# Design review: a minibinder against a Pleosporales Ecp2-like protein

Target, an Ecp2 effector protein-like domain-containing protein from Pleosporales: MRFSVPVIVASLAATAAAAPTSPAPGSVLEKRNNFCGATTFINNSSGGSPWIADCQTLFDRIAGDGTWFVEGPQKRIASWATCEFGARSLDGTITTIGNEDVRDLVRDSIARFAWQGRVGASGVVDCGSRGGVKVWWGVYHT

Starting design, an 84-residue minibinder: MSEELKRKIREVIFEEGEPTLEDLKEIARLAMSEGYNAEYKFLGMLSAVITKIASEEGVEELDEEFYPEVEDMGKEAFKEVKNE

Predicted complex (target, then binder):
């Protein structure tokens, strides 16, 4: 078992003035709220689905920090205009989902299922510190 | 889940030093009064609350043995309270 060293110690924020401020994919220099792992994807894109632009805005607006309980009842985790991301625990066990999990799922849903400027998606993702809590998630119209 | 349950978990896990079996029994009694009457639901709730508080407090990483150790003690606490 390893104790954490502050990831921010390698904070090259002092050098960010010359480089983009966006974190690099897969960088260990930024703490991430990721509590979920493997997921399935179901294409739900239709004429009733949210606009991709709204889902991209949702993705951008939850950058930074965020952690939500996911419980048995459906929960609206994040939304913007036509786009909503929501989730529930299939067996009612409470778990957590982080803003980076939501961002990953929204981004991948758009990449996989973009259709006529819209996107709709759902799936089952494993969440929790122990894994194995099945979370039914969706990207759908508000 | 109630603010009282969340506050008690915060106190026991993050504020009072190393948790004791009696501390976790107090948490279990409160959780059962709120409907967490199955061991897996209690343990799932406990883990989720710890994770959320750690995230909010900026705790960068908990020891990888922390969850199993708290979980094992939580199981014992839950079983003892059930048998009261």
């Amino acid at each position: 078992m390893r104790f954490s060293v502050p990831v921010i110690v390698a904070s090259l924020a002092a050098t960010a003035a010359a480089a983009p401020t966006s974190p690099a994919p897969g960088s260990v220099l930024e703490k991430r709220n990721n509590f979920c792992g493997a997921t399935t994807f179901i294409n739900n894109s239709s004429g009733g689905s949210p606009w991709i632009a709204d889902c991209q805005t949702l993705f951008d607006r939850i950058a930074g920090d965020g952690t939500w309980f996911v419980e048995g009842p459906q929960k609206r985790i994040a939304s913007w205009a036509t786009c909503e991301f929501g989730a529930r625990s299939l067996d009612g066990t409470i778990t957590t989902i982080g803003n980076e999990d939501v961002r990953d799922l929204v981004r991948d849903s758009i990449a996989r299922f973009a259709w006529q400027g819209r996107v709709g998606a759902s799936g089952v993702v494993d969440c929790g510190s122990r894994g194995g809590v099945k979370v039914w998630w969706g990207v759908y119209h508000t | 889940m109630s603010e009282e349950l969340k506050r008690k978990i915060r106190e026991v896990i993050f504020e009072e030093g190393e948790p004791t079996l009696e501390d976790l029994k107090e948490i279990a009694r409160l959780a059962m009064s709120e409907g967490y009457n199955a061991e897996y639901k209690f343990l799932g709730m406990l883990s989720a609350v710890i994770t959320k508080i750690a995230s909010e407090e900026g705790v960068e990483e908990l020891d990888e043995e922390f969850y199993p150790e708290v979980e094992d003690m939580g199981k014992e606490a839950f079983k003892e309270v059930k048998n009261e």

The site combined target strand residues Thr67, Phe69, Thr95 and Thr96 with loop residues including Asn33, Phe35, Ile94, Ser129 and Arg130. The binder's helix 3 supplied most of the starting contacts, while helix 4 reached target Ser129 and Arg130. All structures and binding effects described here were predicted by a model, and none was measured.

## Helix 3 and the binder's N-terminus

Round 1 tested K52L in helix 3, where Lys52 lay against target Thr67 and Phe69. The change was predicted to destabilize the complex. No reliable pose emerged to show why, though branched leucine may have fitted less well than the long, flexible lysine. The starting design remained the current lead.

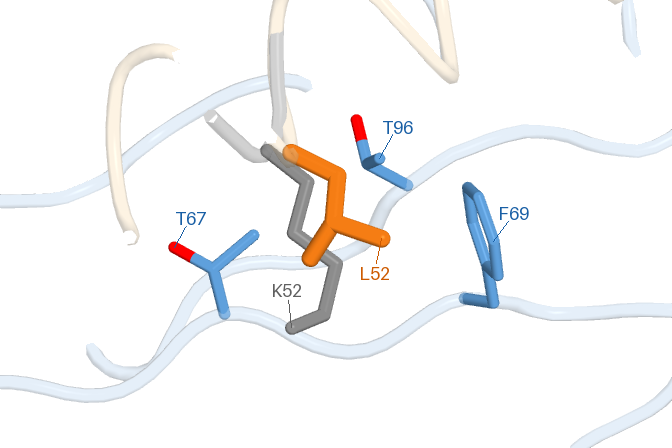
K52L beside target Thr67, Phe69 and Thr96, with the old side chain in gray, the new one in orange and target residues in blue. Only one of the repeated predictions is pictured each time, with dashes for its possible hydrogen bonds; a bond that most other predictions lack is treated as absent in the text.

Round 2 made M1L at the binder's N-terminus, where Met1 touched target Phe69. This was predicted to stabilize the complex strongly, and the variant became the current lead. Leu1 contacted both Phe69 and Ile94 of the target. In a shifted pose, binder Lys6 also met Phe69, Lys41 hydrogen-bonded to the backbone of target Asp91, and binder Ser55 gained a backbone hydrogen bond with target Lys31. Leucine probably covered the hydrophobic patch more fully.

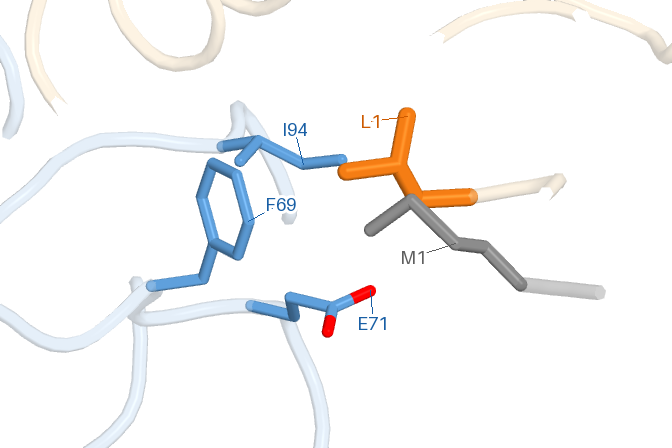
M1L beside target Phe69, Glu71 and Ile94.

In round 3, A48P replaced a helix 3 alanine nestled against target Phe69, Ile94 and Thr95. The prediction was a large destabilization, with no dependable pose. Proline lacks the amide hydrogen that a helix uses for hydrogen bonding, so it may have distorted the center of the binding face.

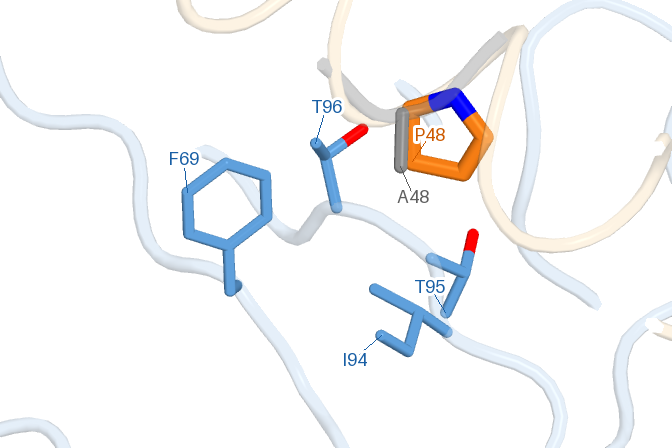
A48P laid onto the earlier design's pose, with target Phe69, Ile94, Thr95 and Thr96.

Round 4 introduced T51H one turn further along, where Thr51 rested on target Phe35 and Thr96. It was predicted to destabilize the complex severely. His51 touched target Phe35 and Ser129 as the pose moved. Binder Ala48 gained a backbone hydrogen bond with target Thr96 and binder Phe66 met target Phe3, but binder Ser55 lost its hydrogen bond and packing with target Thr67. The bulkier ring plausibly displaced the helix.

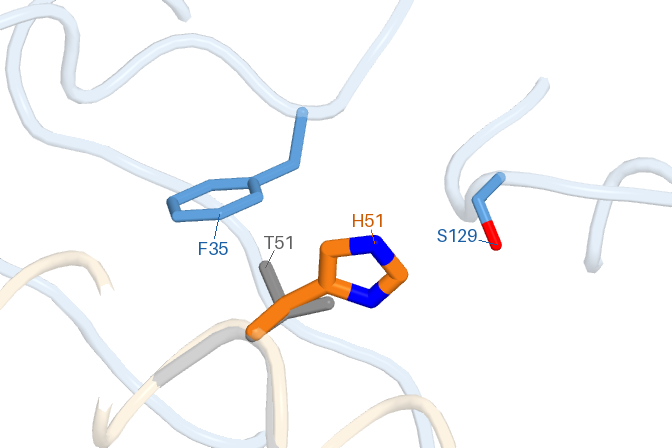
T51H with target Phe35 and Ser129, the old binder laid onto the new pose.

Round 5 combined A48N/E61G, changing the alanine against target Phe69, Ile94 and Thr95 and a loop glutamate with no steady target contact. The pair was predicted to destabilize the complex greatly, and the binder could not be placed with confidence. A larger, polar residue probably suited the snug hydrophobic spot poorly, although glycine could also have loosened the loop.

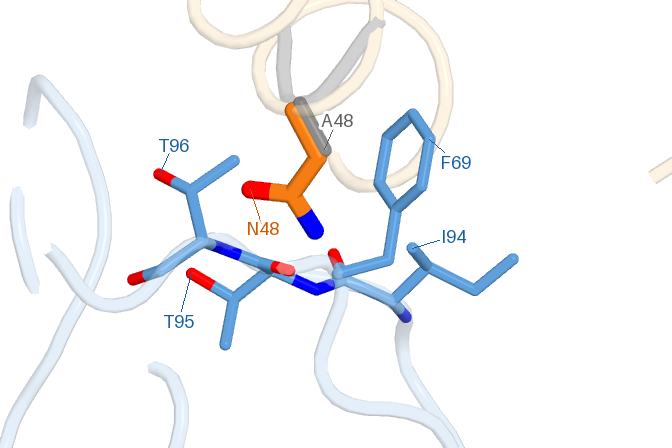
A48N laid onto the earlier design's pose, with target Phe69, Ile94, Thr95 and Thr96.

## Helices 3 and 4 and the binder's loops

Round 6 tried L62M/E71Q. Loop residue Leu62 had no consistent partner, whereas Glu71 in helix 4 packed against target Arg130 and formed a salt bridge with it. Together the changes were predicted to destabilize the complex strongly. Gln71 only grazed that arginine, and in a shifted pose binder Met62 and Phe14 met target Phe3, while binder Glu18 paired with target Arg2. Hydrogen bonds from binder Lys41 and Ser47 to target Asp91 and Ser129, respectively, disappeared. Losing the charge at 71 was a likely cause, but it was not tested alone.

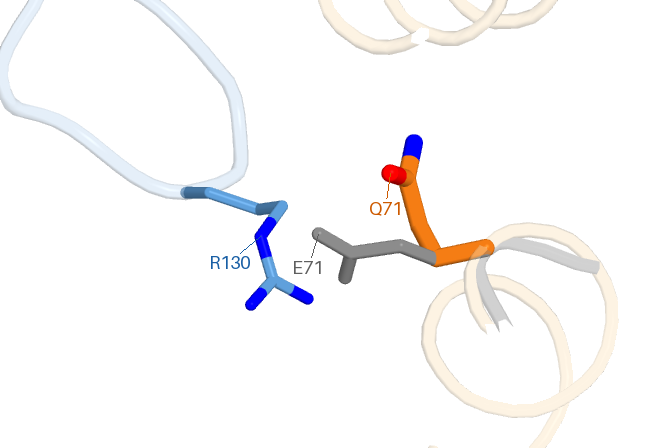
E71Q with target Arg130, the old binder laid onto the new pose.

In round 7, K52N/L62V altered the lysine lying on target Thr67 and Phe69 along with the same loop leucine. A large destabilization was predicted, and no trustworthy pose resulted. Asparagine may have been too short and polar to replace lysine's carbon chain against the aromatic ring, though the valine's share was unknown.

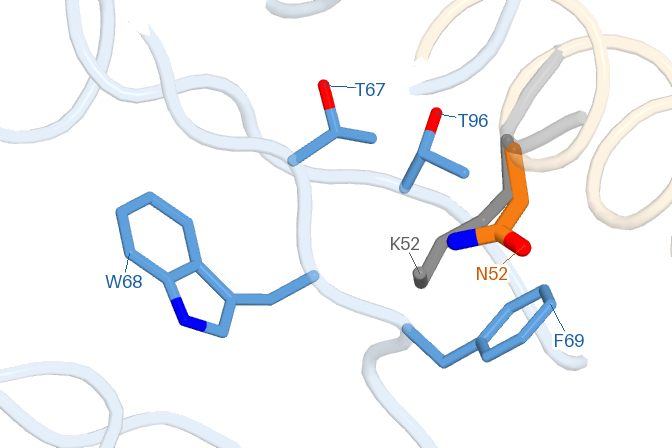
K52N laid onto the earlier design's pose, with target Thr67, Trp68, Phe69 and Thr96.

Round 8, K52V/E61I, again replaced the lysine on target Thr67 and Phe69, this time with the unengaged loop glutamate. It was predicted to destabilize the complex sharply. Val52 kept target Phe69 but not Thr67, and binder Ile61 merely brushed target Phe3. The pose shifted, and binder Ser47 and Ser55 lost their respective hydrogen bonds to target Ser129 and Asn33. All the replacements for Lys52 were shorter, suggesting that reach mattered, although only K52L isolated the position.

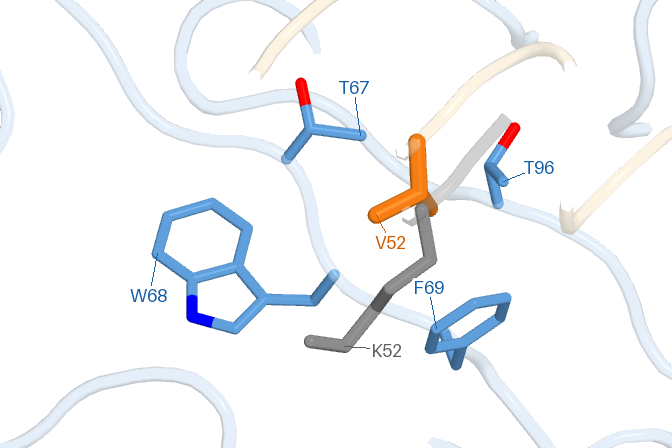
K52V beside target Thr67, Trp68, Phe69 and Thr96.

Round 9 made L1S/Y67F. Binder Leu1 had covered target Phe69 and Ile94, and Tyr67 in helix 4 had leaned on target Ser129. The combination was predicted to destabilize the complex greatly and gave no reliable pose. Small, polar serine probably gave up leucine's hydrophobic packing, but removal of the tyrosine hydroxyl may have contributed.

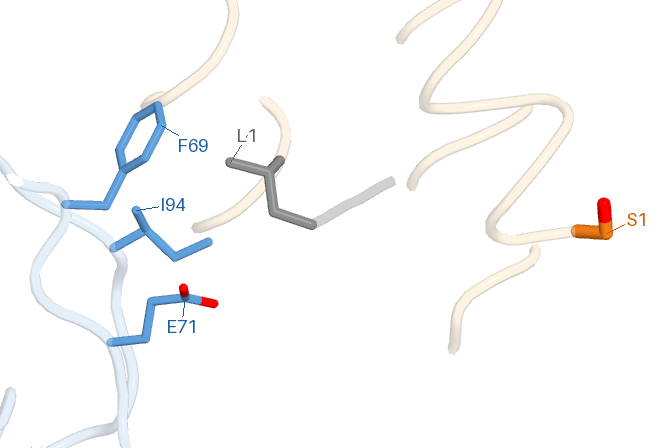
L1S laid onto the earlier design's pose, with target Phe69, Glu71 and Ile94.

Round 10 tested T51M at the helix 3 threonine touching target Phe35 and Thr96. Methionine was predicted to destabilize the complex, so the current lead still carried only M1L. Met51 reached target Phe35, Gly128 and Ser129 in a shifted pose. As with histidine, binder Ala48 gained a backbone hydrogen bond with target Thr96, while binder Ser55 let go of target Thr67. Binder Lys41 also lost its bond to target Asp91. Extra bulk again seemed to unseat the helix.

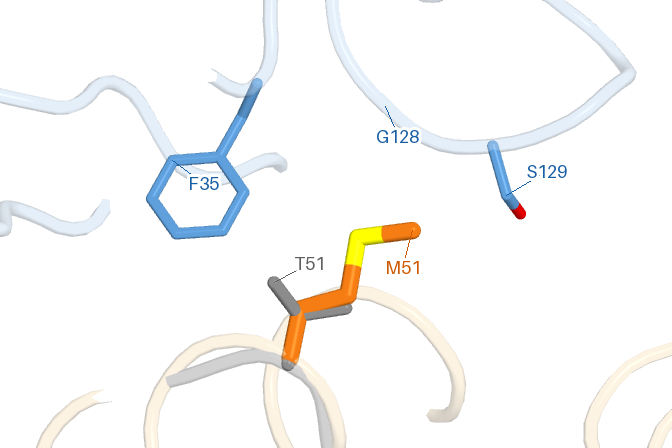
T51M with target Phe35, Gly128 and Ser129, the old binder laid onto the new pose.

## Around target Arg130 and Ile94

Round 11 placed P68D in helix 4, where Pro68 made only marginal contact with target Arg130. The change was predicted to stabilize the complex and joined M1L in the current lead. Asp68 formed a salt bridge with that arginine, which binder Tyr67 now also touched. As the pose adjusted, target Ser129 exchanged its hydrogen bond with binder Ser47 for one with Thr51. Both the charge pairing and the removal of a helical proline could have helped.

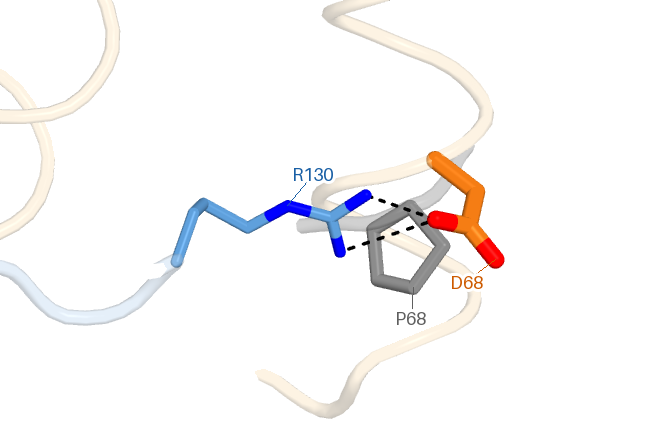
P68D beside target Arg130.

In round 12, D68Y replaced the aspartate paired with target Arg130. Predicted stability was essentially unchanged, and Asp68 was kept. Tyr68 packed against the arginine instead. Binder Glu71 replaced Thr51 as a hydrogen-bond partner of target Ser129, and binder Tyr67 lost its Arg130 contact. Aromatic packing apparently could stand in for this salt bridge, or much of the earlier gain came from removing proline.

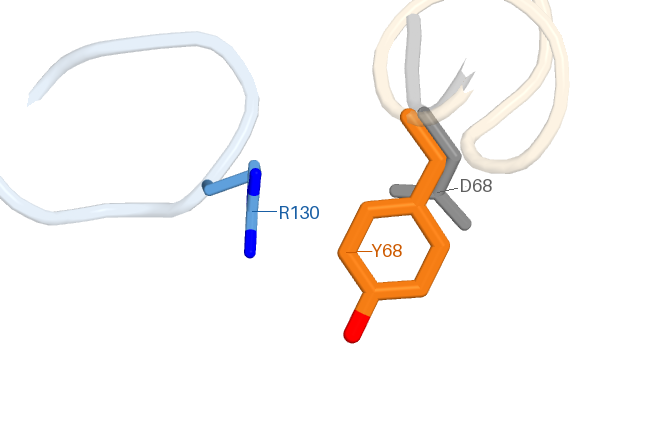
D68Y with target Arg130, the old binder laid onto the new pose.

Round 13 tried M45L in helix 3, where Met45 sat against target Ile94. This was predicted to leave the complex about as stable as before, and methionine stayed. Leu45 scarcely reached the isoleucine, while binder Glu57 picked up target Ile8. Either close packing here mattered little or the new contact offset its loss.

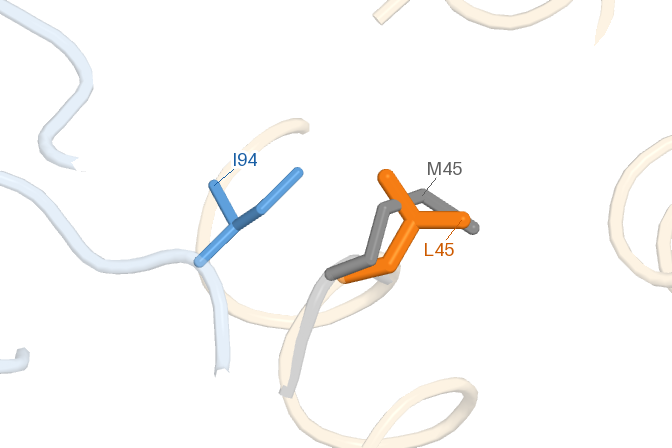
M45L with target Ile94, the old binder laid onto the new pose.

Round 14 combined S47L/Y67W. Ser47 in helix 3 only skimmed target Arg130, while Tyr67 in helix 4 contacted target Ser129 and Arg130. The pair was predicted to stabilize the complex, and both changes entered the current lead. Leu47 packed against the arginine, and Trp67 kept the tyrosine's contacts while adding a backbone hydrogen bond with Arg130. Binder Phe66 gained target Val5, and binder Lys52 lost a contact with target Trp68. The larger side chains probably enclosed the arginine better, but neither could be credited alone.

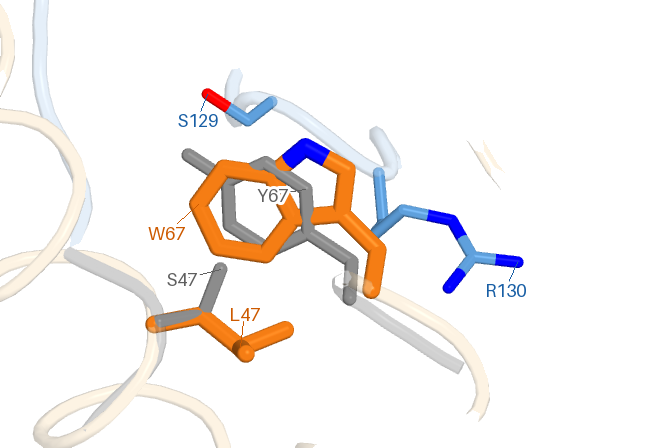
S47L/Y67W with target Ser129 and Arg130, the old binder laid onto the new pose.

Round 15 made E71L, replacing the helix 4 glutamate that lay against target Arg130 in a salt bridge. It was predicted to destabilize the complex severely. The binder adopted a different pose, with Leu71 on target Ile42 and Trp136. Taken with the E71Q variant, this suggested that the negative charge helped hold helix 4 in place.

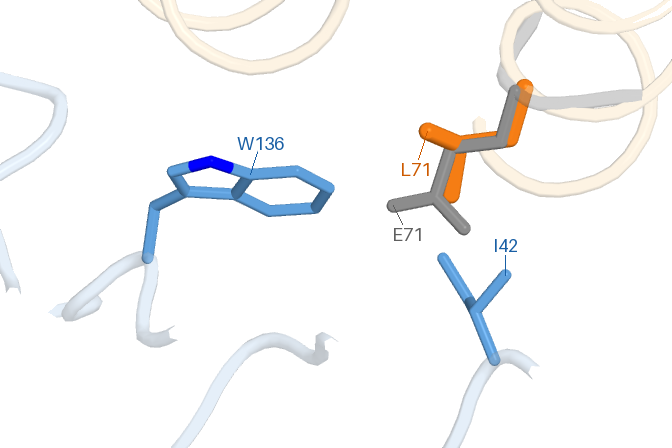
E71L with target Ile42 and Trp136, the old binder laid onto the new pose.

## The target's N-terminal segment

Round 16 tested V59F in the loop after helix 3, where Val59 touched target Val5 and Ile8. Phenylalanine was predicted to destabilize the complex strongly and was not adopted. The ring may have been too large, but there was no dependable pose to confirm this.

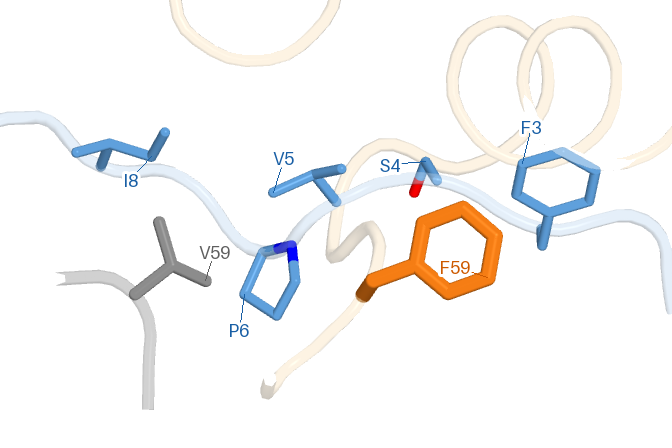
V59F laid onto the earlier design's pose, with target Phe3, Ser4, Val5, Pro6 and Ile8.

## The whole interface

The best design carried M1L/S47L/Y67W/P68D and was predicted, with a confidently modelled interface, to form a far more stable complex than the starting design.

Its sequence: LSEELKRKIREVIFEEGEPTLEDLKEIARLAMSEGYNAEYKFLGMLLAVITKIASEEGVEELDEEFWDEVEDMGKEAFKEVKNE

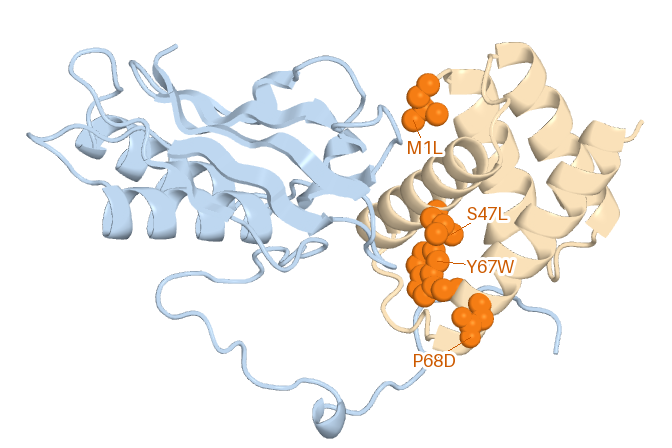
The final complex, with the target in pale blue, the binder in pale orange and side chains that differ from the start as orange spheres.

The predictions favored hydrophobic cover over target Phe69 and Ile94, with leucine at binder position 1, a small alanine at 48 and a long lysine at 52. Position 45 accepted methionine or leucine. A compact threonine at 51 was preferred, apparently because it let binder Ser55 stay bonded to target Thr67.

Around target Arg130, they favored glutamate at binder position 71, aspartate or tyrosine over proline at 68, and Leu47 together with Trp67. Against the target's N-terminal segment, valine was preferred to phenylalanine at 59. They argued against proline at 48, bulk at 51 and shorter side chains at 52 and, less certainly because the changes were paired, against polar residues at 1 or 48. Variants without the charge at 71 fared poorly even when they gained contacts elsewhere.